The target is a MarR family transcriptional regulator from Bacillota.

Target sequence: MQYYGHKISKTARVFSKKLNNVLSPMGLYSSQWGILMCLHYRSTLTQVQISNYLDVEAPTITRTLTRLEEMGWVIRAEGEDKRERYVSLSPQAQAKFPEWLDAAIQLEKAALRDIPEEDLATFNRILQKMNDNLNNLQLAESESEQDSAIS

Starting minibinder: RLSREEARELRREVLRVARREGFEEAARLLEAFRDRLPPEVVFEFFRGLAERYARGEAPRTDQAYGSLAFHLNDLQDRHGLDASPALRLLAAR

In silico complex, binder last:
Amino acid sequence: MQYYGHKISKTARVFSKKLNNVLSPMGLYSSQWGILMCLHYRSTLTQVQISNYLDVEAPTITRTLTRLEEMGWVIRAEGEDKRERYVSLSPQAQAKFPEWLDAAIQLEKAALRDIPEEDLATFNRILQKMNDNLNNLQLAESESEQDSAIS
Amino acid sequence: RLSREEARELRREVLRVARREGFEEAARLLEAFRDRLPPEVVFEFFRGLAERYARGEAPRTDQAYGSLAFHLNDLQDRHGLDASPALRLLAAR
Repeated sequence: MQYYGHKISKTARVFSKKLNNVLSPMGLYSSQWGILMCLHYRSTLTQVQISNYLDVEAPTITRTLTRLEEMGWVIRAEGEDKRERYVSLSPQAQAKFPEWLDAAIQLEKAALRDIPEEDLATFNRILQKMNDNLNNLQLAESESEQDSAIS
Repeated sequence: RLSREEARELRREVLRVARREGFEEAARLLEAFRDRLPPEVVFEFFRGLAERYARGEAPRTDQAYGSLAFHLNDLQDRHGLDASPALRLLAAR
């Protein structure tokens, strides 16, 4: 047994530490980068949408957004439903985003150095399948619902 | 939702923007209409942009790469669409 879950967790921590190293001179942490990336590419999102896109619990998203707002990187506003909080990048964050992106991309290129593209394509499919298997991992009650919803 | 004719018009405009202003601006335009198209259609449009990026039909900047890679990964993760071929094209050296 290779303990693939442990291997994935360890690599994710290493990646996060390195990302923090490249982002910290710009005043960011890796946990904040995911939110900023979502807002840059998806524009204005609700906090619920951000939580869903990143698969991160709502309290964590709320704390991180509060810090980003304090730093001047995001703007929060109430929508028509006051339980819906809309978030967007500030103009200052939009102006900085290319610099942050460049740092993140350079780290990714370094991490993938000398890995053949065919292996990366296979790796992506493996990760997708593992995520699908985990997301479909449900109790017997859920299997009954899944059978009914399959069409 | 956009009609089939409106989707074809959007595709043409997205490609025009890619040639004139780059892939990041094309992706931004397509994103503005994402919720008015089936996810499979949005994915096909992004895959088409990745193919054109690989052929060098507009500048291959880090911003273009990041934008196309983000949207393809997001569509794969949320809708189970296989982005691996398109992502490979973006990463081509």

Nothing here is measured at the bench: every structure and every effect is a computational prediction.

The first mutant changes Arg28 to Leu in helix 2 of the binder, and predicted binding is much weaker. Arg28 only grazes target His40, yet with leucine there the binder can no longer be placed reliably on the target. So light a contact does not explain so large a loss. The starting design remains the parent.

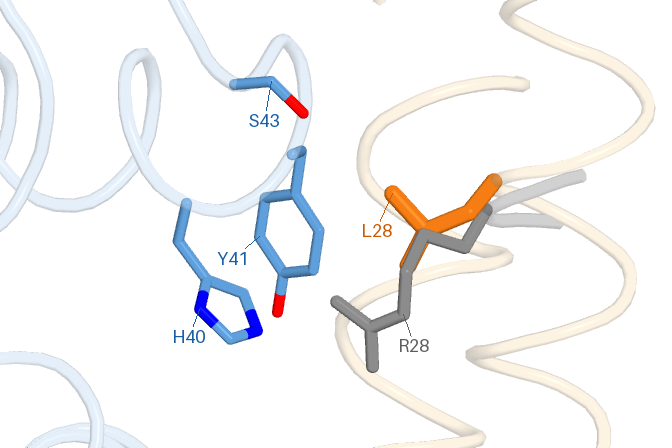
Arg28 to Leu near target His40, Tyr41 and Ser43, with the old side chain in gray, the new one in orange and the target's residues in blue. Each close-up shows one of several predicted models, with close polar atoms joined by dashes; the text goes by what most predictions agree on, which may be fewer bonds.

Asp62 to Asn, in helix 4, is expected to enhance affinity greatly. The aspartate rests against target Ile105 but holds its negative charge close to target Asp102. Asparagine, nearly the same shape and neutral, keeps the Ile105 contact and forms a hydrogen bond to Asp102. The gain probably comes from turning a repulsion into an attraction without disturbing the fit. This mutant becomes the parent.

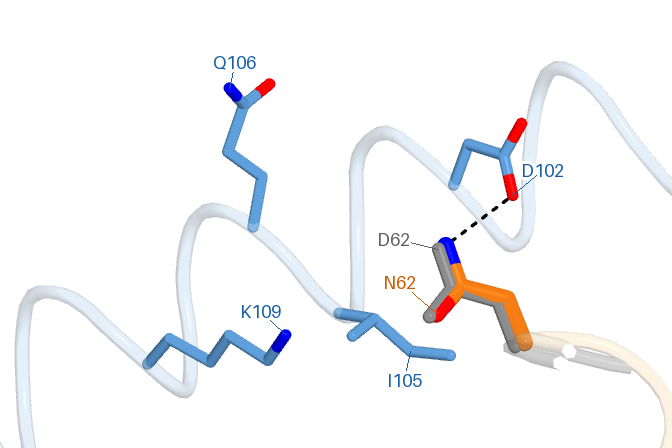
Asp62 to Asn, with target Asp102, Ile105, Gln106 and Lys109.

The next mutant combines Asn62 to His, Leu81 to Asn and Ala92 to Asn, and its predicted binding is weaker. His62 still hydrogen bonds to target Asp102 and lies against target Ile105. The other two mutations fall in loops: position 81 loses a faint contact with target Gln128, and position 92 goes from a backbone hydrogen bond with target Glu117 to a glancing touch. Binder Asp74 also comes away from target Tyr53. The cost cannot be assigned to any one mutation, and none is kept.

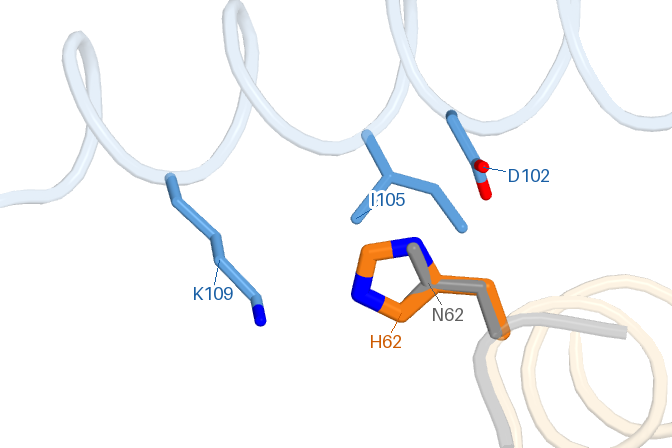
Asn62 to His, with target Asp102, Ile105 and Lys109.

With Gly66 to Glu in helix 4, predicted binding is far weaker. The glycine just brushes target Tyr41 and Leu101, whereas glutamate presses against target Leu101 and Ile105. Farther along the helix, binder Gln76 loses its hydrogen bond to target Asn124. A carboxylate is a poor partner for aliphatic side chains, and the added bulk may also shift a helix that lies close to the target. Gly66 stays.

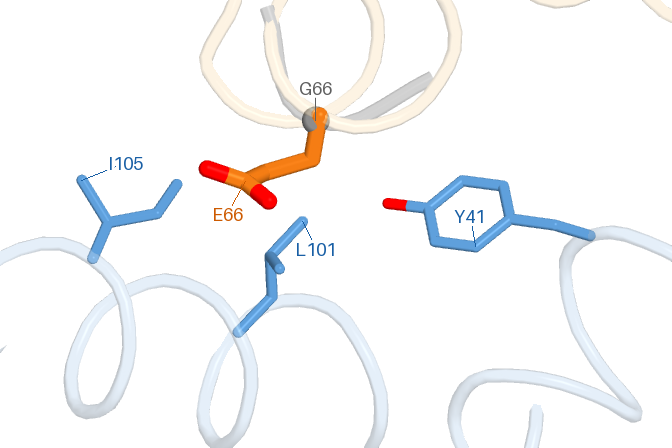
Gly66 to Glu, facing target Tyr41, Leu101 and Ile105.

Arg88 to Lys, in helix 5, leaves predicted binding essentially unchanged. Arginine makes marginal contact with target Glu117 and Glu118, and lysine settles against Glu117. Both offer a long, positive side chain to this acidic patch, which may be why they are interchangeable. The parent is retained.

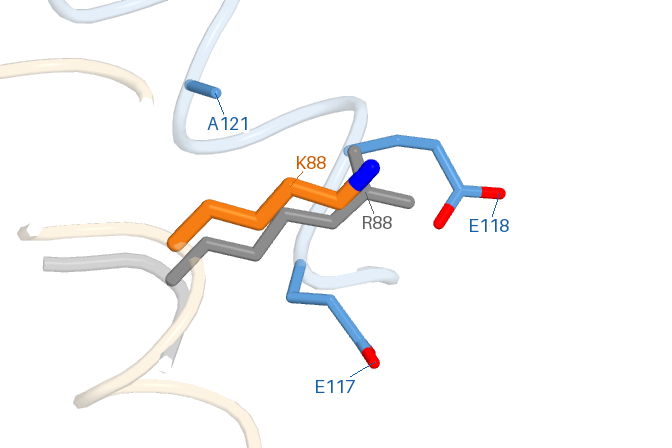
Arg88 to Lys, with target Glu117, Glu118 and Ala121.

Gln63 to Arg, Asp74 to Glu and Ala91 to Arg together have no clear effect on expected affinity. In helix 4, Arg63 sits against target Pro98 as the glutamine does, and Glu74 preserves both the salt bridge to target Arg42 and the contact with target Tyr53. In helix 5, where alanine hardly reaches target Glu117, Arg91 forms a salt bridge with it and also lies along target Leu120. Binder Arg78 is no longer near the like charge of Arg42. These contacts look favorable but bring no net gain, so the parent stays as it is.

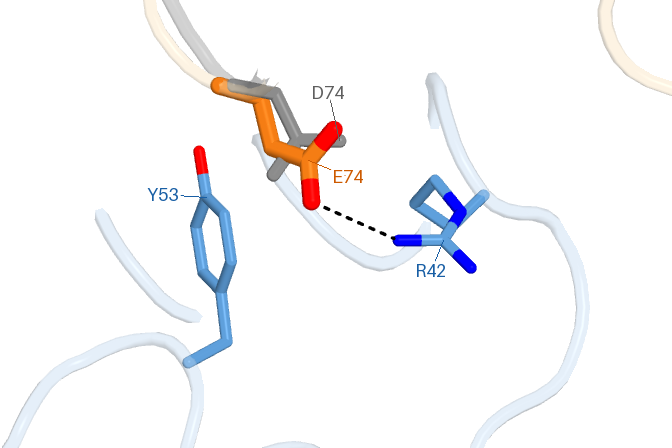
Asp74 to Glu, beside target Arg42 and Tyr53.

Phe70 to Met, in helix 4, is expected to reduce affinity sharply. The phenyl ring nestles among target Met37, Cys38, Tyr41, Arg42 and Tyr53, and the methionine mutant has no dependable binding position. Methionine is hydrophobic too, so the site seems to need the broad, rigid face of a ring, a natural match for the neighboring tyrosines. Phe70 is kept.

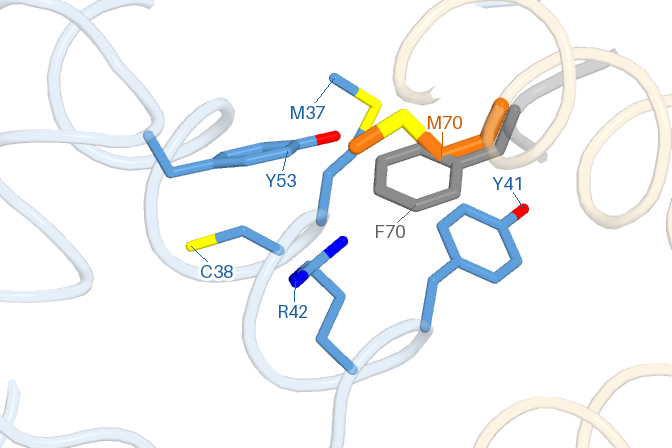
Phe70 to Met, among target Met37, Cys38, Tyr41, Arg42 and Tyr53.

Predicted binding holds steady with Ser84 to Thr in helix 5. Both residues hydrogen bond to target Asn124 and touch target Arg125, and threonine adds a contact with target Ala121. The shared hydroxyl presumably does the useful work, with the extra methyl merely tolerated. The mutation is not carried forward.

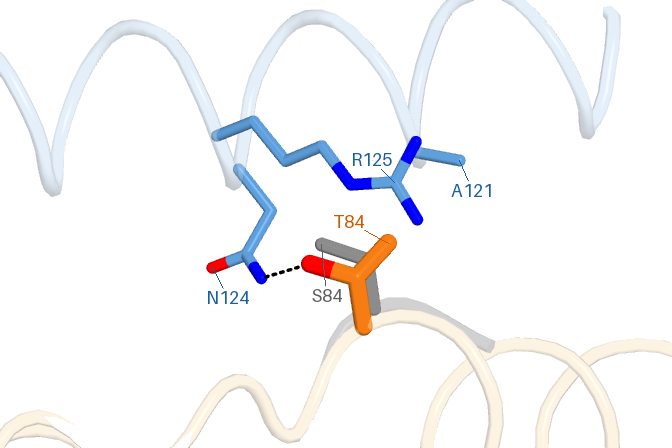
Ser84 to Thr, with target Ala121, Asn124 and Arg125.

Glu24 to Asp, in helix 2, makes little difference to expected affinity. Glutamate hydrogen bonds to target His40, while aspartate, one methylene shorter, makes no consistent contact with the target. That bond therefore appears to contribute little. The parent keeps Glu24.

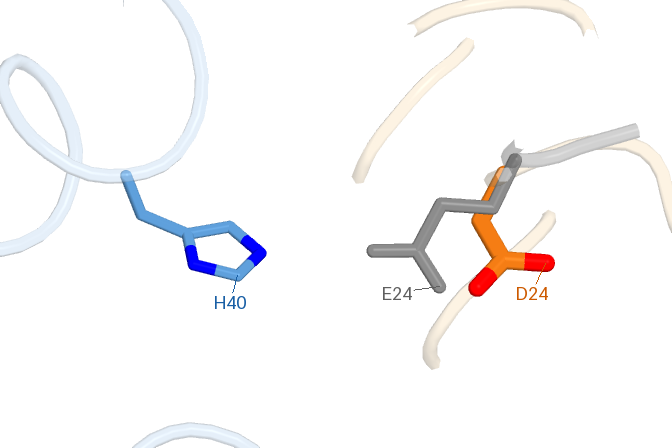
Glu24 to Asp, near target His40.

For Asn62 to Ile, predicted binding is weaker. Isoleucine still leans on target Ile105, but its side chain cannot hydrogen bond to target Asp102. New contacts elsewhere, binder Arg34 against target Arg42 and a backbone hydrogen bond between binder Gln76 and target Gln128, do not make up the difference. This suggests that asparagine's polar partnership with Asp102 matters in addition to its lack of negative charge. Asn62 stays.

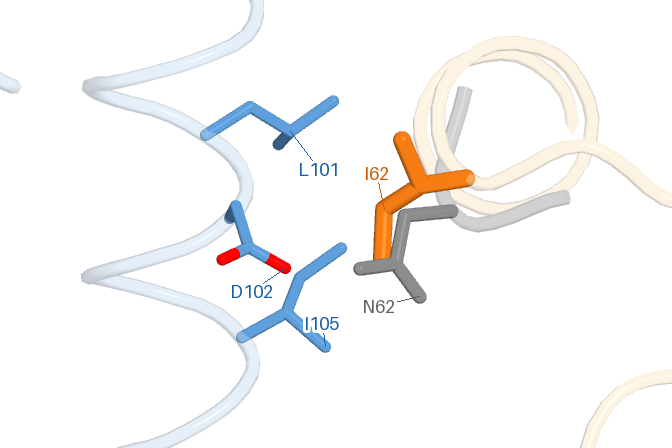
Asn62 to Ile, with target Leu101, Asp102 and Ile105.

Phe70 to Arg makes predicted binding much weaker. The ring's contacts with target Met37, Cys38, Tyr41, Arg42 and Tyr53 give way to a complex too uncertain to interpret. As with methionine, loss of the aromatic ring is the likely cause, perhaps compounded here by a positive charge in a largely nonpolar site next to Arg42. The mutant is set aside.

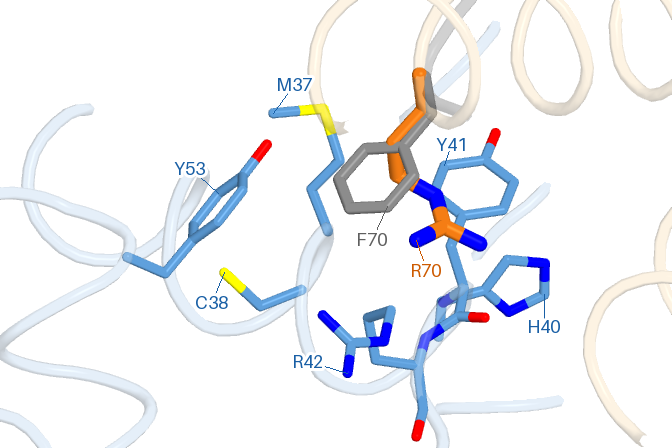
Phe70 to Arg, laid onto the parent's pose, with target Met37, Cys38, His40, Tyr41, Arg42 and Tyr53.

Ala91 to Arg, made alone, is expected to enhance affinity. Alanine scarcely meets target Glu117, whereas arginine stretches along Glu117 and target Leu120 and forms a salt bridge with the glutamate. Its hydrocarbon stem and charged tip seem well matched to a leucine beside an acid. The same contacts appear in the earlier neutral triple mutant, which suggests that Gln63 to Arg, Asp74 to Glu or the pair offsets the benefit there. The new parent carries Asn62 and Arg91.

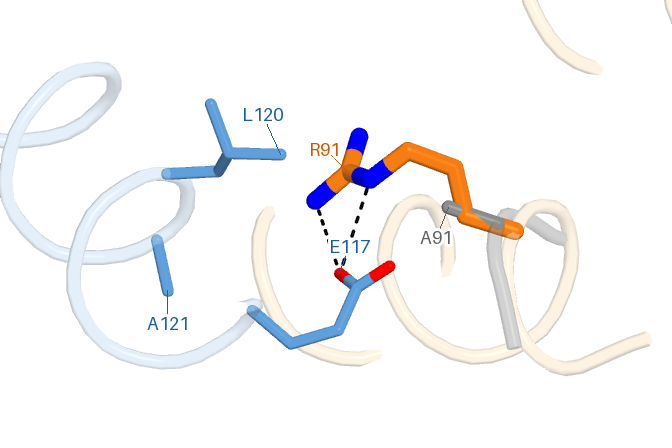
Ala91 to Arg, with target Glu117, Leu120 and Ala121.

Combining Gly66 to Ile, Asp74 to Gln and Arg91 to Tyr gives far weaker predicted binding. Ile66 pushes up against target Tyr41, Leu101 and Ile105, while nearby binder Asn62 loses its hydrogen bond to target Asp102 and binder Tyr65 parts from Ile105. Gln74 keeps target Tyr53 but gives up the salt bridge to target Arg42. Tyr91 likewise keeps target Leu120 and loses the salt bridge to target Glu117. Crowding at position 66 would agree with the glutamate result, but the three effects cannot be separated. The parent is unchanged.

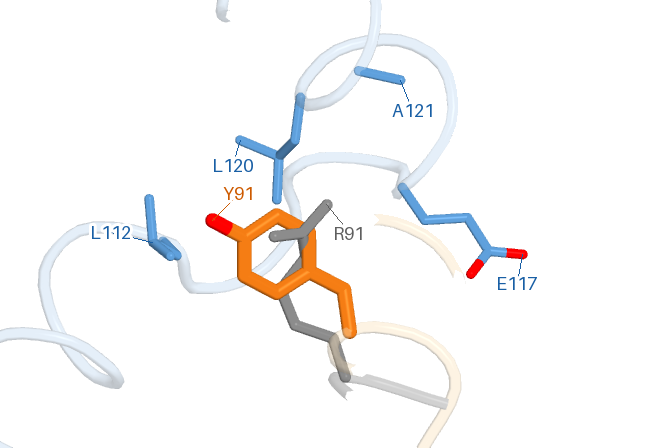
Arg91 to Tyr, with target Leu112, Glu117, Leu120 and Ala121.

A mutant carrying Glu31 to Asp, Gln76 to Arg and Arg88 to Ile is expected to have reduced affinity. In helix 2, Asp31 maintains the salt bridge with target Arg42. In helix 4, Gln76 hydrogen bonds to target Asn124 and rests on target Gln128, but Arg76 only skims them. Ile88 stays against target Glu117 and adds target Ala121. Elsewhere, binder Arg28 gains a hydrogen bond to the backbone of target His40, and binder Ser84 loses its bond to Asn124. Depriving Asn124 of these partners is a plausible cause, though no mutation is isolated. All three are dropped.

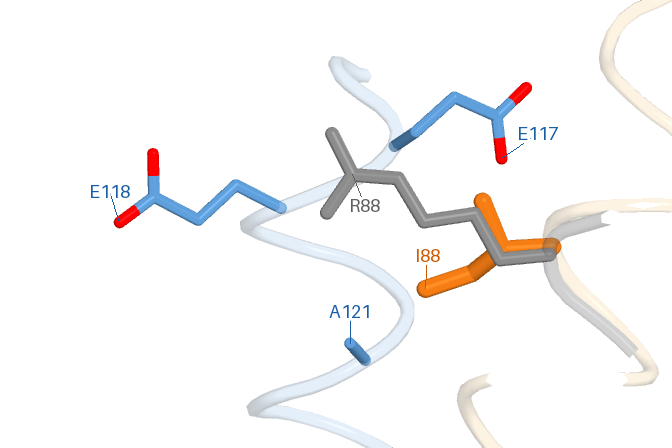
Arg88 to Ile, with target Glu117, Glu118 and Ala121.

With Asp74 to Trp, predicted binding is about the same as the parent's. The salt bridge to target Arg42 disappears, and the indole lies against Arg42 and target Tyr53. Binder Arg78 also meets Tyr53 and is no longer close to the charge of Arg42. Either the new packing compensates for the salt bridge, or the bridge is worth little to begin with. Tryptophan is not adopted.

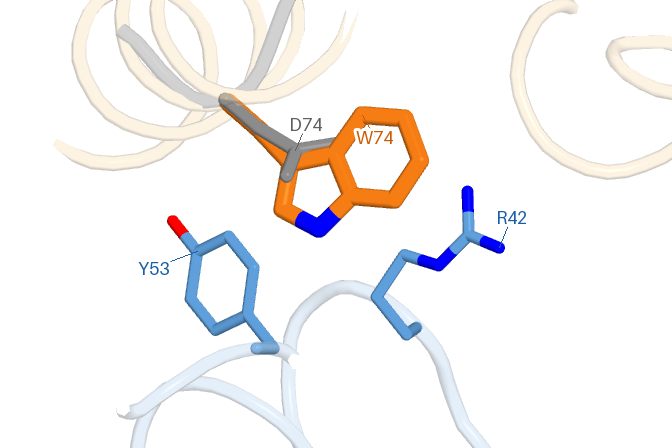
Asp74 to Trp, beside target Arg42 and Tyr53.

Ser67 to Ala, Asp74 to Ala and Leu81 to Phe come as a set, and predicted binding is stronger. In helix 4, Ala67 sits against target Tyr41 as serine does, and Ala74 keeps the contact with target Tyr53 without the salt bridge to target Arg42. In the loop, the faint touch of Leu81 on target Gln128 becomes a backbone hydrogen bond with Phe81. Alanine favors helices and may suit these tyrosine surfaces, and phenylalanine may seat the loop better, but the credit belongs to the group. All three join Asn62 and Arg91 in the parent.

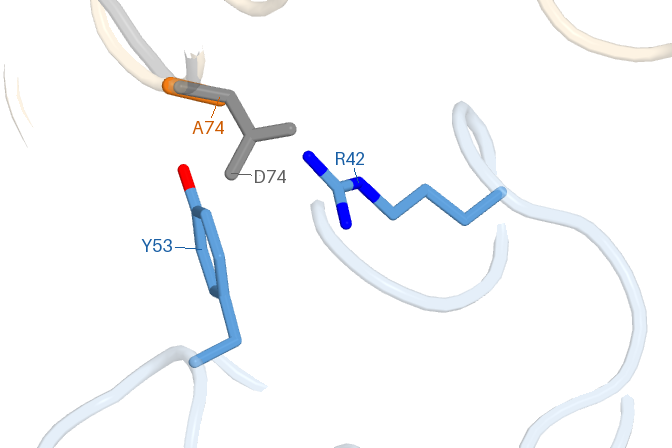
Asp74 to Ala, beside target Arg42 and Tyr53.

Gly80 to Gln, in the loop between helices 4 and 5, is neutral for expected affinity. The glycine's backbone hydrogen bond to target Gln128 is replaced by a hydrogen bond to target Asp132, while binder Gln76 picks up a backbone bond to Gln128. This looks like an even exchange of polar contacts, and Gly80 stays.

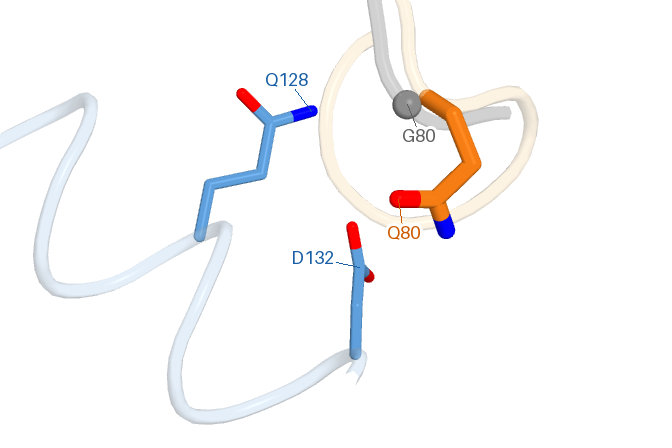
Gly80 to Gln, with target Gln128 and Asp132.

Arg88 to Lys, repeated on the current parent, again produces no appreciable change in predicted binding. Either side chain rests against target Glu117, and binder Ala74 loses its contact with target Tyr53 at no evident cost. The two basic residues appear equivalent in both backgrounds, so Arg88 remains.

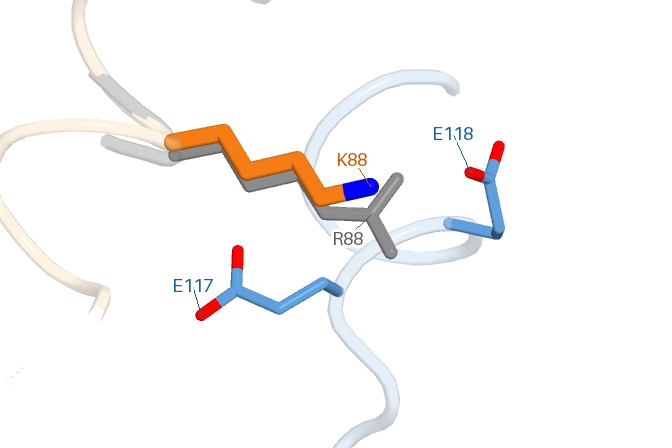
Arg88 to Lys, with target Glu117 and Glu118.

The best design overall carries Asp62 to Asn, Ser67 to Ala, Asp74 to Ala, Leu81 to Phe and Ala91 to Arg. Its predicted binding is much stronger than that of the starting design, and its interface is modelled with confidence.

Final sequence: RLSREEARELRREVLRVARREGFEEAARLLEAFRDRLPPEVVFEFFRGLAERYARGEAPRTNQAYGALAFHLNALQDRHGFDASPALRLLRAR

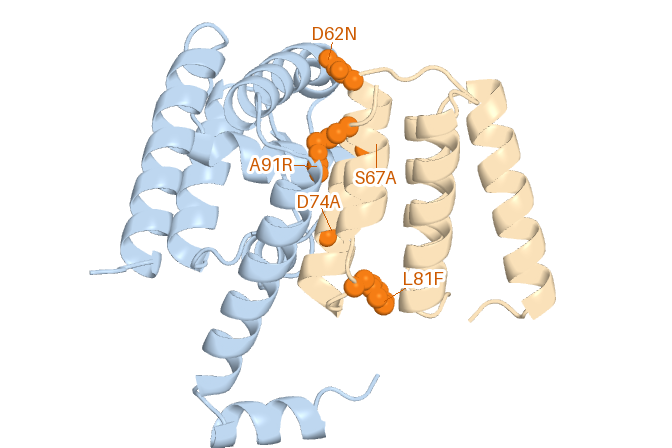
The whole final complex, with the target in pale blue, the binder in pale orange and the side chains that differ from the start as orange spheres.

The predictions favor a binder anchored by helix 4, with phenylalanine at position 70 set among target Met37, Cys38, Tyr41, Arg42 and Tyr53. They prefer glycine at 66, where the helix passes close to the target, and a neutral hydrogen bonding amide at 62, opposite target Asp102. On helix 5 they favor arginine at 91, reaching target Glu117 and Leu120. Glutamine at 76 and a small hydroxyl residue at 84 seem worth keeping as partners for target Asn124. Alanines at 67 and 74 with phenylalanine at 81 are favored as a combination. Binder positions 24, 74, 80 and 88 tolerate the single mutations tried, and the salt bridge from 74 appears dispensable.

The changes to avoid, by these predictions, are a negative charge or a purely aliphatic side chain at binder position 62, bulk at 66, loss of the ring at 70, and leucine in place of Arg28, whose importance its contacts do not explain.